# Fitting a helical minibinder to a copper amine oxidase-like N-terminal domain

How do you cover a patch of aromatic and aliphatic side chains when charged and polar groups lie all around it? Burying hydrophobic surface pays, but any charge that loses its water along the way needs a new partner. That is the problem posed by the strands and loops of our target, a copper amine oxidase-like N-terminal domain-containing protein from Bacillales.

Here is the target: MTIEKFRRISLFALTSVLLAASLIWQGEQAAANEAEGYYVNVGGTHIKDVHVRKGKAYVPLKSLADAMGYEISYTLQEELDNFHQYDLKAASGPPVSVWGNDSWGYTIVRRATQEMSVNDIDIYKPARLCAEESDHCKLDKSKYDGPLFIKNTLYVPVRDMAKALNLKLTMTKTPKGRSIQLSLH

And here is the 69-residue starting binder: MEKYTITELSKLVFEAKEKFEAKFNEETEKFAQYVIERLKYLKENPKDAKEKEQASFLLDLLKAILKNQ

Predicted complex (target, then binder):
């Protein structure tokens, strides 16, 4: 009886460890499903590729542009530390661009139609680059909440892009998560 | 006014940003304002439309960094 109780306790402990690992694994999948269950609709188009970071929903810039019917163009700015420049052109509304790289982070820029926007730049605070020599040229992704690349795709925070593009954003809670609707006005 | 290339100005913008973020004071602010004036000059005297756009972006960026302090 004592030996059998000890073997049962050992099996229970091994089972509990496996169950705990399974629950941790399921918890990670549940968090991923909750993030993937984030519903984003842009001009009647459902965007399924959504990332949630720092309390912000992110979508591919190209998916957002395509859903709104915006033209998107790319320029490599070699003289400006190899900044990537993405320009969005709409039929109406202000021209918007996204400039940056992984070292600096990315800036969403809204420009006036005649010259330039004087103070209509949303600057995402890169994590403070410490004052120690050259090793402070890297973006601290743990604190950065602006546009960023994930697997060769530029993701942009939906709320900040909607503000720059002068779009209406409505957010509601649903049984399956959160629903974000972008539209004109 | 001392004329800089866009490549030189981008390096000065990086330097100004790092100095200003590390230590906000009159000296670092004056350096950033110096770079701003050079960017304004290049924006108004660009060699082509590309350089005008580059100068305009760097100018907007540096102004926004100063405003967020």

The binder faces the site mainly with helices 1 and 3. We compare each variant with the running best, initially this starting design. Every structure and binding effect I describe is predicted by computation, not measured.

## 1. E53Q

Our calculations indicate that E53Q strongly disfavors complex formation. The binder's Glu53, on helix 3, hydrogen bonds to the target's Gln85 and rests against Trp99, close to the like charge of Asp87. You might expect a neutral amide to relieve that repulsion, yet the variant cannot be placed reliably on the target. The contacts do not explain so large a loss.

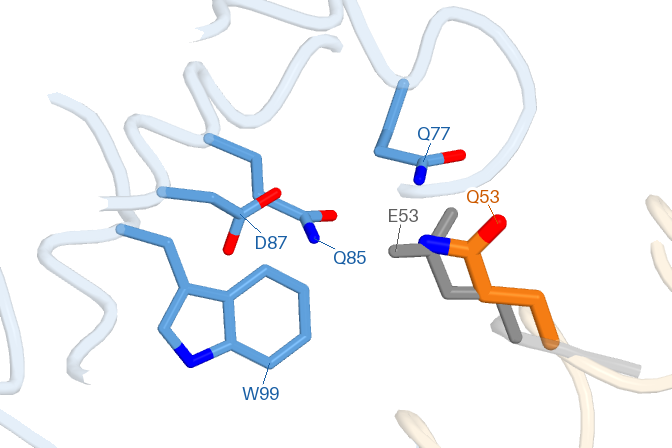
E53Q, with the old side chain in gray, the new one in orange, and target residues Gln77, Gln85, Asp87 and Trp99 in blue. The close-ups each come from a single predicted structure, whose polar contacts are dashed; a bond that most other predictions lack is treated as absent in the text.

## 2. F14K+S56D

Carrying F14K+S56D, the binder is predicted to attach far less firmly. Its Phe14, on helix 1, lies against the target's Asp81, Phe83 and Trp104, while its Ser56, on helix 3, only grazes the target's Met116. Both positions become charged, and no dependable arrangement emerges, so we cannot tell which mutation does the damage.

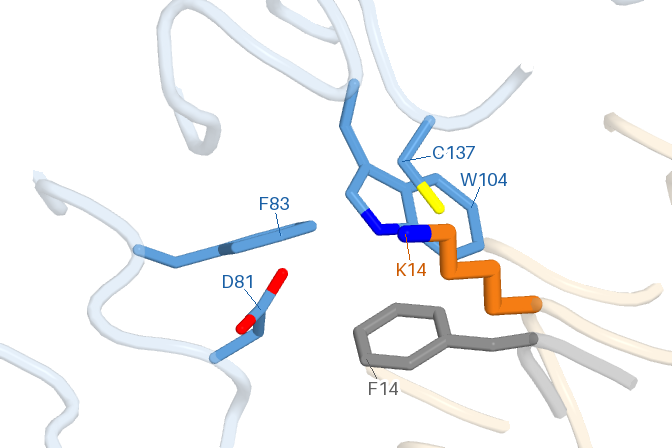
F14K, laid onto the earlier design's pose, with target residues Asp81, Phe83, Trp104 and Cys137.

## 3. I6K+E53R

With I6K+E53R in place, the modelled target is engaged much worse than by the running best. Ile6, on helix 1, leans on the target's Glu79, and the binder's Glu53 sits near the target's Asp87. Positive charges beside those acids look attractive on paper, but the model finds no convincing complex. A nearby opposite charge is evidently no guarantee.

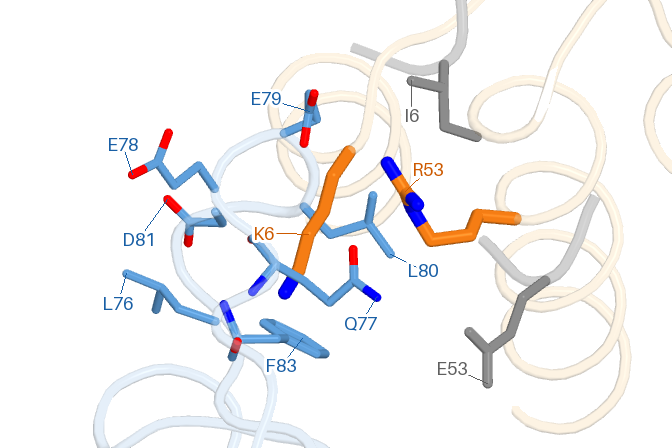
I6K+E53R, laid onto the earlier design's pose, with target residues including Gln77, Glu79, Leu80 and Asp81.

## 4. E18L+K52Y

Once E18L+K52Y is made, the binder is expected to grip far more loosely than the running best does. Both positions are peripheral: Glu18 on helix 1 just brushes the target's Cys137, and Lys52 on helix 3 the target's Glu115. Trading both charges for more hydrophobic groups leaves the binding geometry uncertain, and such faint contacts offer no explanation.

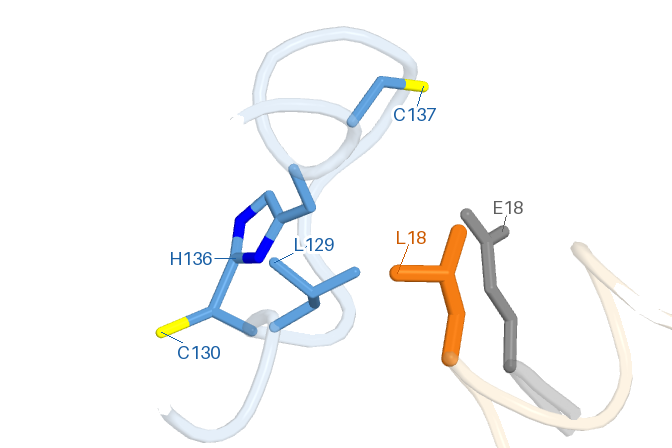
E18L, superimposed on the earlier design's pose, with target residues Leu129, Cys130, His136 and Cys137.

## 5. V13F+L61W

V13F+L61W seems to diminish predicted affinity sharply. Both residues face the target's Trp104, Val13 lightly from helix 1 and Leu61 more closely from helix 3. Two larger rings may crowd that tryptophan, although without a trustworthy structure this remains an inference. The starting design is still the running best.

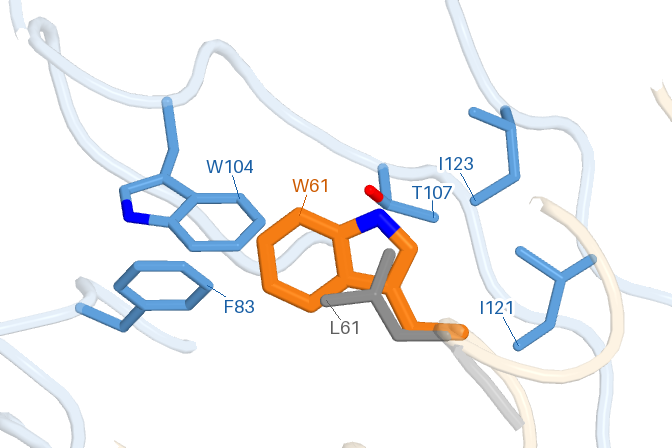
L61W, laid onto the earlier design's pose, with target residues including Phe83, Trp104, Ile121 and Ile123.

## 6. S10Y

Our calculations indicate that S10Y favors complex formation. Ser10, on helix 1, hydrogen bonds to the backbone of the target's Glu79 and touches Leu80. Tyrosine gives up that bond but reaches across the target's Leu80, Asp81, Phe83 and Trp104, hydrogen bonding to Asp81 and Trp104.

A ring with a polar tip plausibly suits this mixed surface, even though the binder shifts and its Ala64 leaves the target's Ile123. We carry S10Y forward.

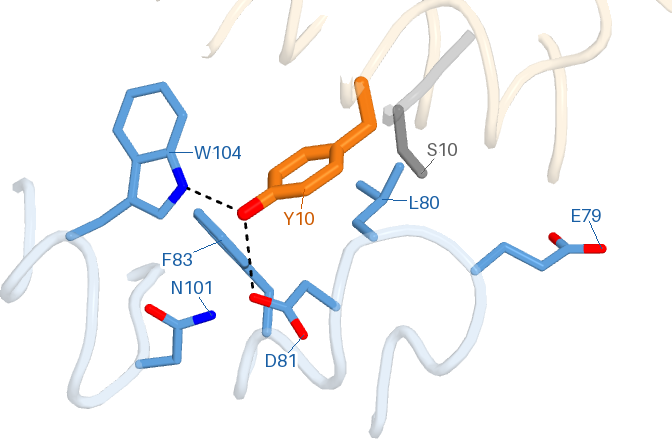
S10Y with target residues including Glu79, Leu80, Asp81, Phe83 and Trp104.

## 7. Y10L+K17T

Carrying Y10L+K17T, the binder is expected to attach much less firmly. Leucine cannot make the hydrogen bonds of the binder's Tyr10. Further along helix 1, threonine lacks the reach of Lys17, which lies against the target's Trp104 and Leu129. Either loss could matter, and the variant settles into no clear position.

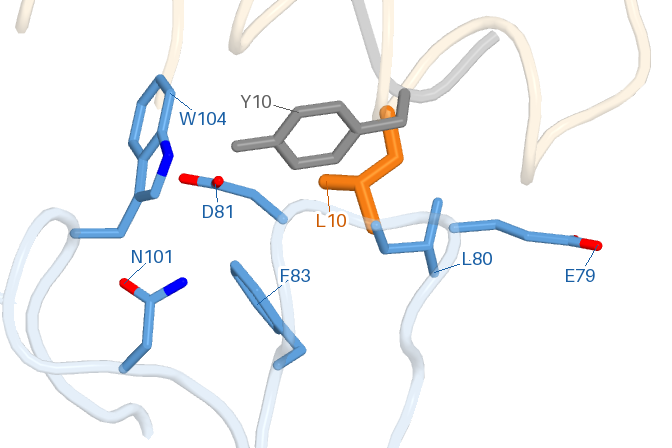
Y10L with target residues including Leu80, Asp81, Phe83 and Trp104.

## 8. K43L+F57L

With K43L+F57L in place, computed engagement of the target is far worse than for the running best. Lys43, on helix 2, skims the target's Ser117, and its replacement finds no lasting partner. Phe57, on helix 3, spans the target's Phe83, Trp99 and Val109, whereas leucine keeps only Trp99 as the binder moves. Lost aromatic packing is the likelier cause, though the pair does not isolate it.

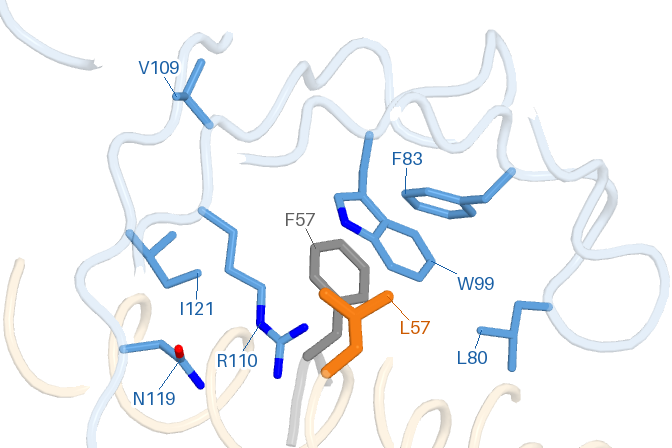
F57L with target residues including Phe83, Trp99, Val109 and Arg110.

## 9. F24P

F24P seems to leave predicted affinity about intact. Binder position 24 lies in a loop, where neither phenylalanine nor proline keeps in touch with the target. The binder does shift: its Ala64 trades the target's Ile121 for Ile123, and its Lys17 approaches the like charge of the target's Arg128. With no clear gain, we keep Phe24.

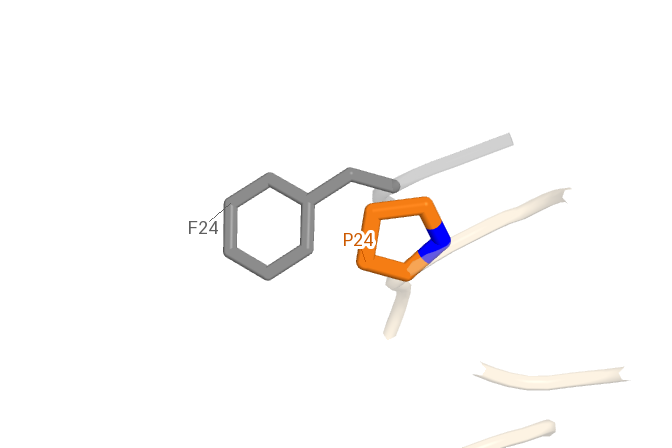
F24P, with no target residue close enough to be drawn.

## 10. K17S+A22S

Once K17S+A22S is made, the binder is predicted to grip much more loosely. Its Ser17 still touches the target's Trp104, but has Arg128 as a neighbor in place of Leu129. Binder position 22 makes no consistent contact before or after.

As the binder moves, its Lys63 meets the target's Val118 and its Tyr10 stops packing against the target's Trp104. Shortening Lys17 may unsettle helix 1, though A22S could contribute.

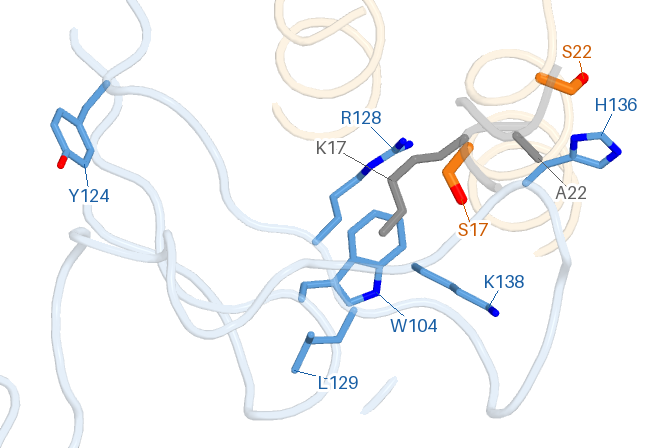
K17S+A22S with target residues including Trp104, Arg128, Leu129 and His136.

## 11. F14K+F20I

Our calculations indicate that F14K+F20I favors complex formation. The binder's Lys14 preserves the phenylalanine's contact with the target's Trp104 and adds a hydrogen bond to Ser103. Lysine can do both, having a hydrocarbon stem and a charged tip. Position 20, also on helix 1, stays off the interface, although an indirect effect is possible.

We carry both mutations forward. Recall that F14K fares badly in variant 2, so its partner mutation or the background apparently matters.

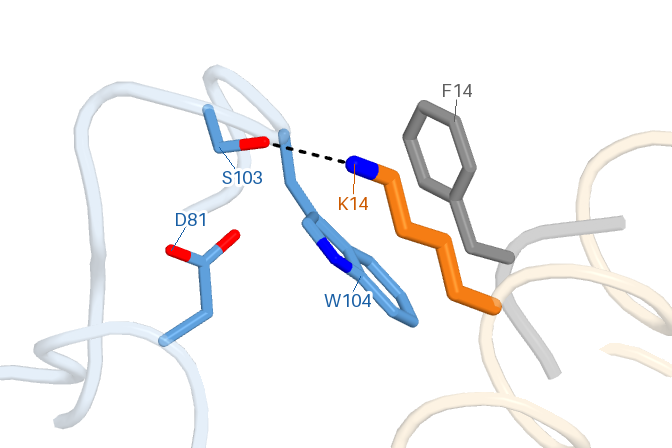
F14K with target residues Asp81, Ser103 and Trp104.

## 12. E53Q+D60F

Carrying E53Q+D60F, the modelled binder attaches far less firmly. In the running best, Glu53 and Asp60 on helix 3 both form salt bridges with the target's Arg110. That aspartate also hydrogen bonds to the target's Asn119 and rests on Ile121.

Afterwards, Gln53 hydrogen bonds to the target's Gln85, and Phe60 lies against the target's Thr107. The binder shifts, gaining contacts elsewhere on helix 3 and losing some on helix 1. Leaving the arginine without these acidic partners is a plausible cost.

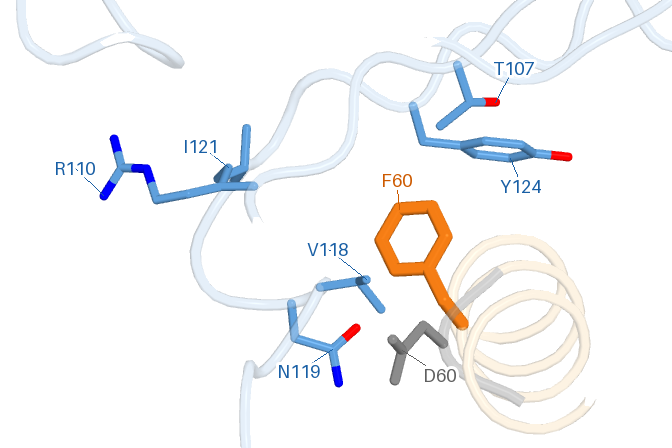
D60F with target residues including Thr107, Arg110, Asn119 and Ile121.

## 13. T7K+Y10S

With T7K+Y10S in place, the target is predicted to be engaged better than by the running best. Position 7, on helix 1, only grazes the target's Glu79 with either side chain. The restored Ser10 gives up tyrosine's broad coverage, keeps the target's Leu80 and regains the hydrogen bond to the Glu79 backbone.

Meanwhile, the binder's Lys14 exchanges the target's Ser103 for a salt bridge with Asp81, and its Ile6 meets the target's Leu80, while its Val13 and Glu21 lose some packing. Perhaps tyrosine helps beside Phe14, whereas serine leaves Lys14 room to reach the acid. Lys7 may also help through longer-range attraction. We keep both mutations.

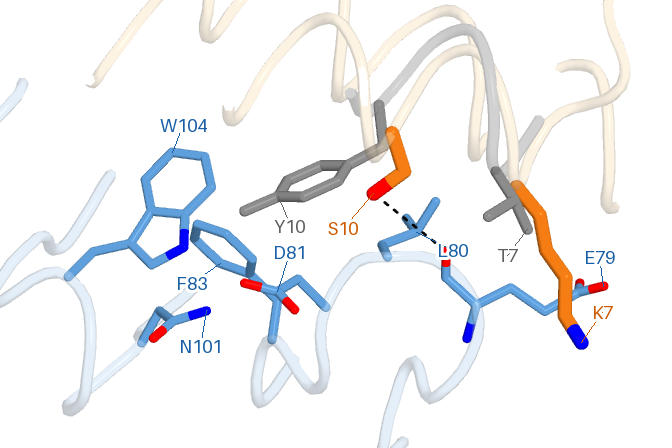
T7K+Y10S with target residues including Glu79, Leu80, Asp81 and Trp104.

## 14. K17S

Once K17S is made, the binder is expected to grip far more loosely than the running best does. Its Lys17 now lies against the target's Trp104 and Tyr106, and with serine there is no well-defined complex. Here the mutation stands alone, so the loss belongs to this position. The long lysine side chain probably covers aromatic surface that serine cannot.

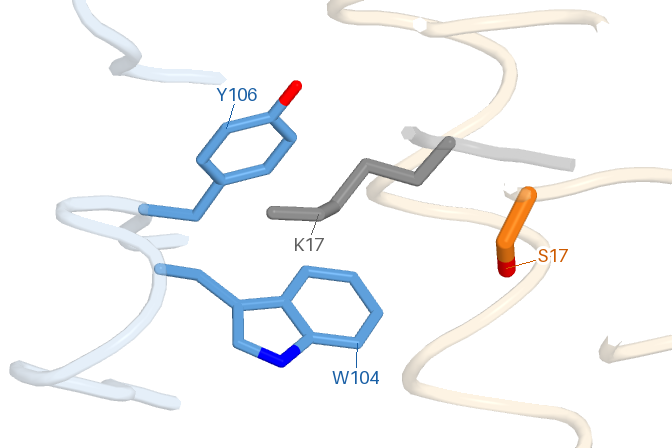
K17S with target residues Trp104 and Tyr106.

## 15. E53D+S56E

E53D+S56E seems to diminish computed affinity greatly. On helix 3, Glu53 now only skims the target's Gln85 and Trp99, while Ser56 hydrogen bonds to the target's Arg110. Aspartate preserves the charge, and the new glutamate could in principle pair with that arginine, yet no reliable binding mode appears. Side-chain length may matter, but we cannot separate the two mutations.

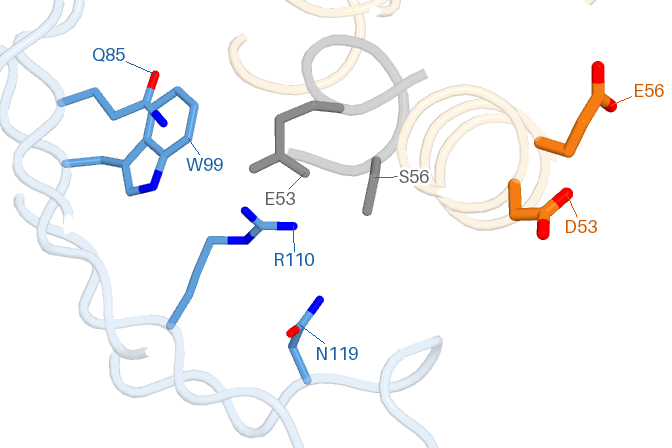
E53D+S56E, laid onto the earlier design's pose, with target residues Gln85, Trp99, Arg110 and Asn119.

## What this target wants

The best design overall is variant 13, which differs from the start by T7K+F14K+F20I. It is predicted to bind far better than the start, and its interface is modelled with confidence.

Here is its sequence: MEKYTIKELSKLVKEAKEKIEAKFNEETEKFAQYVIERLKYLKENPKDAKEKEQASFLLDLLKAILKNQ

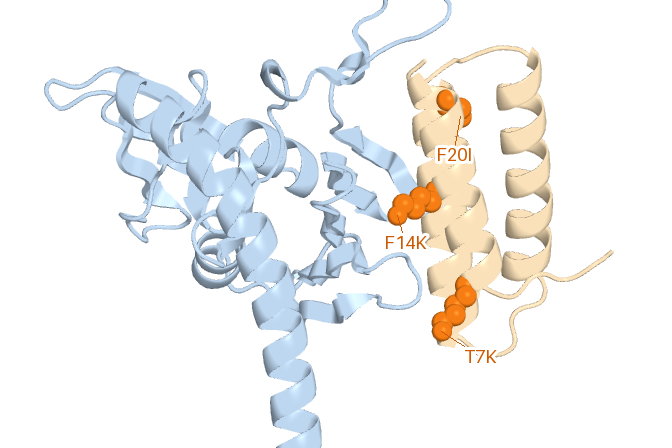
The whole final complex, with the target pale blue, the binder pale orange, and the side chains that differ from the start as orange spheres.

On the binder's helix 1, the predictions favor Ile6 and a small, hydrogen-bonding Ser10 against the target's Glu79 and Leu80, combined with lysines at 14 and 17. Both lysines lie against the target's Trp104, the first also pairing with Asp81 and the second reaching Tyr106. Lys7 and Ile20 belong to the favored binder, but neither is tested alone. Binder residues 21 to 23 extend the interface through polar contacts with the target's Tyr106, Arg128, Asp135 and Cys137.

On helix 3, they favor an aromatic Phe57 with aliphatic Leu58 and Leu61, together covering the target's Leu80, Phe83, Trp99, Trp104 and Ile108. Polar partners flank that patch: Gln54 for the target's Gln77 and Glu79, and Ser56 and Asp60 for the target's Arg110. They also favor keeping the binder's Glu53, despite its modest contacts.

The predictions argue most directly against shortening the binder's Lys17 or neutralizing its Glu53. From paired mutations, and so less certainly, they also discourage shrinking Phe57, replacing Asp60 with a hydrophobic ring, putting an acid at 56, or enlarging 13 and 61 together.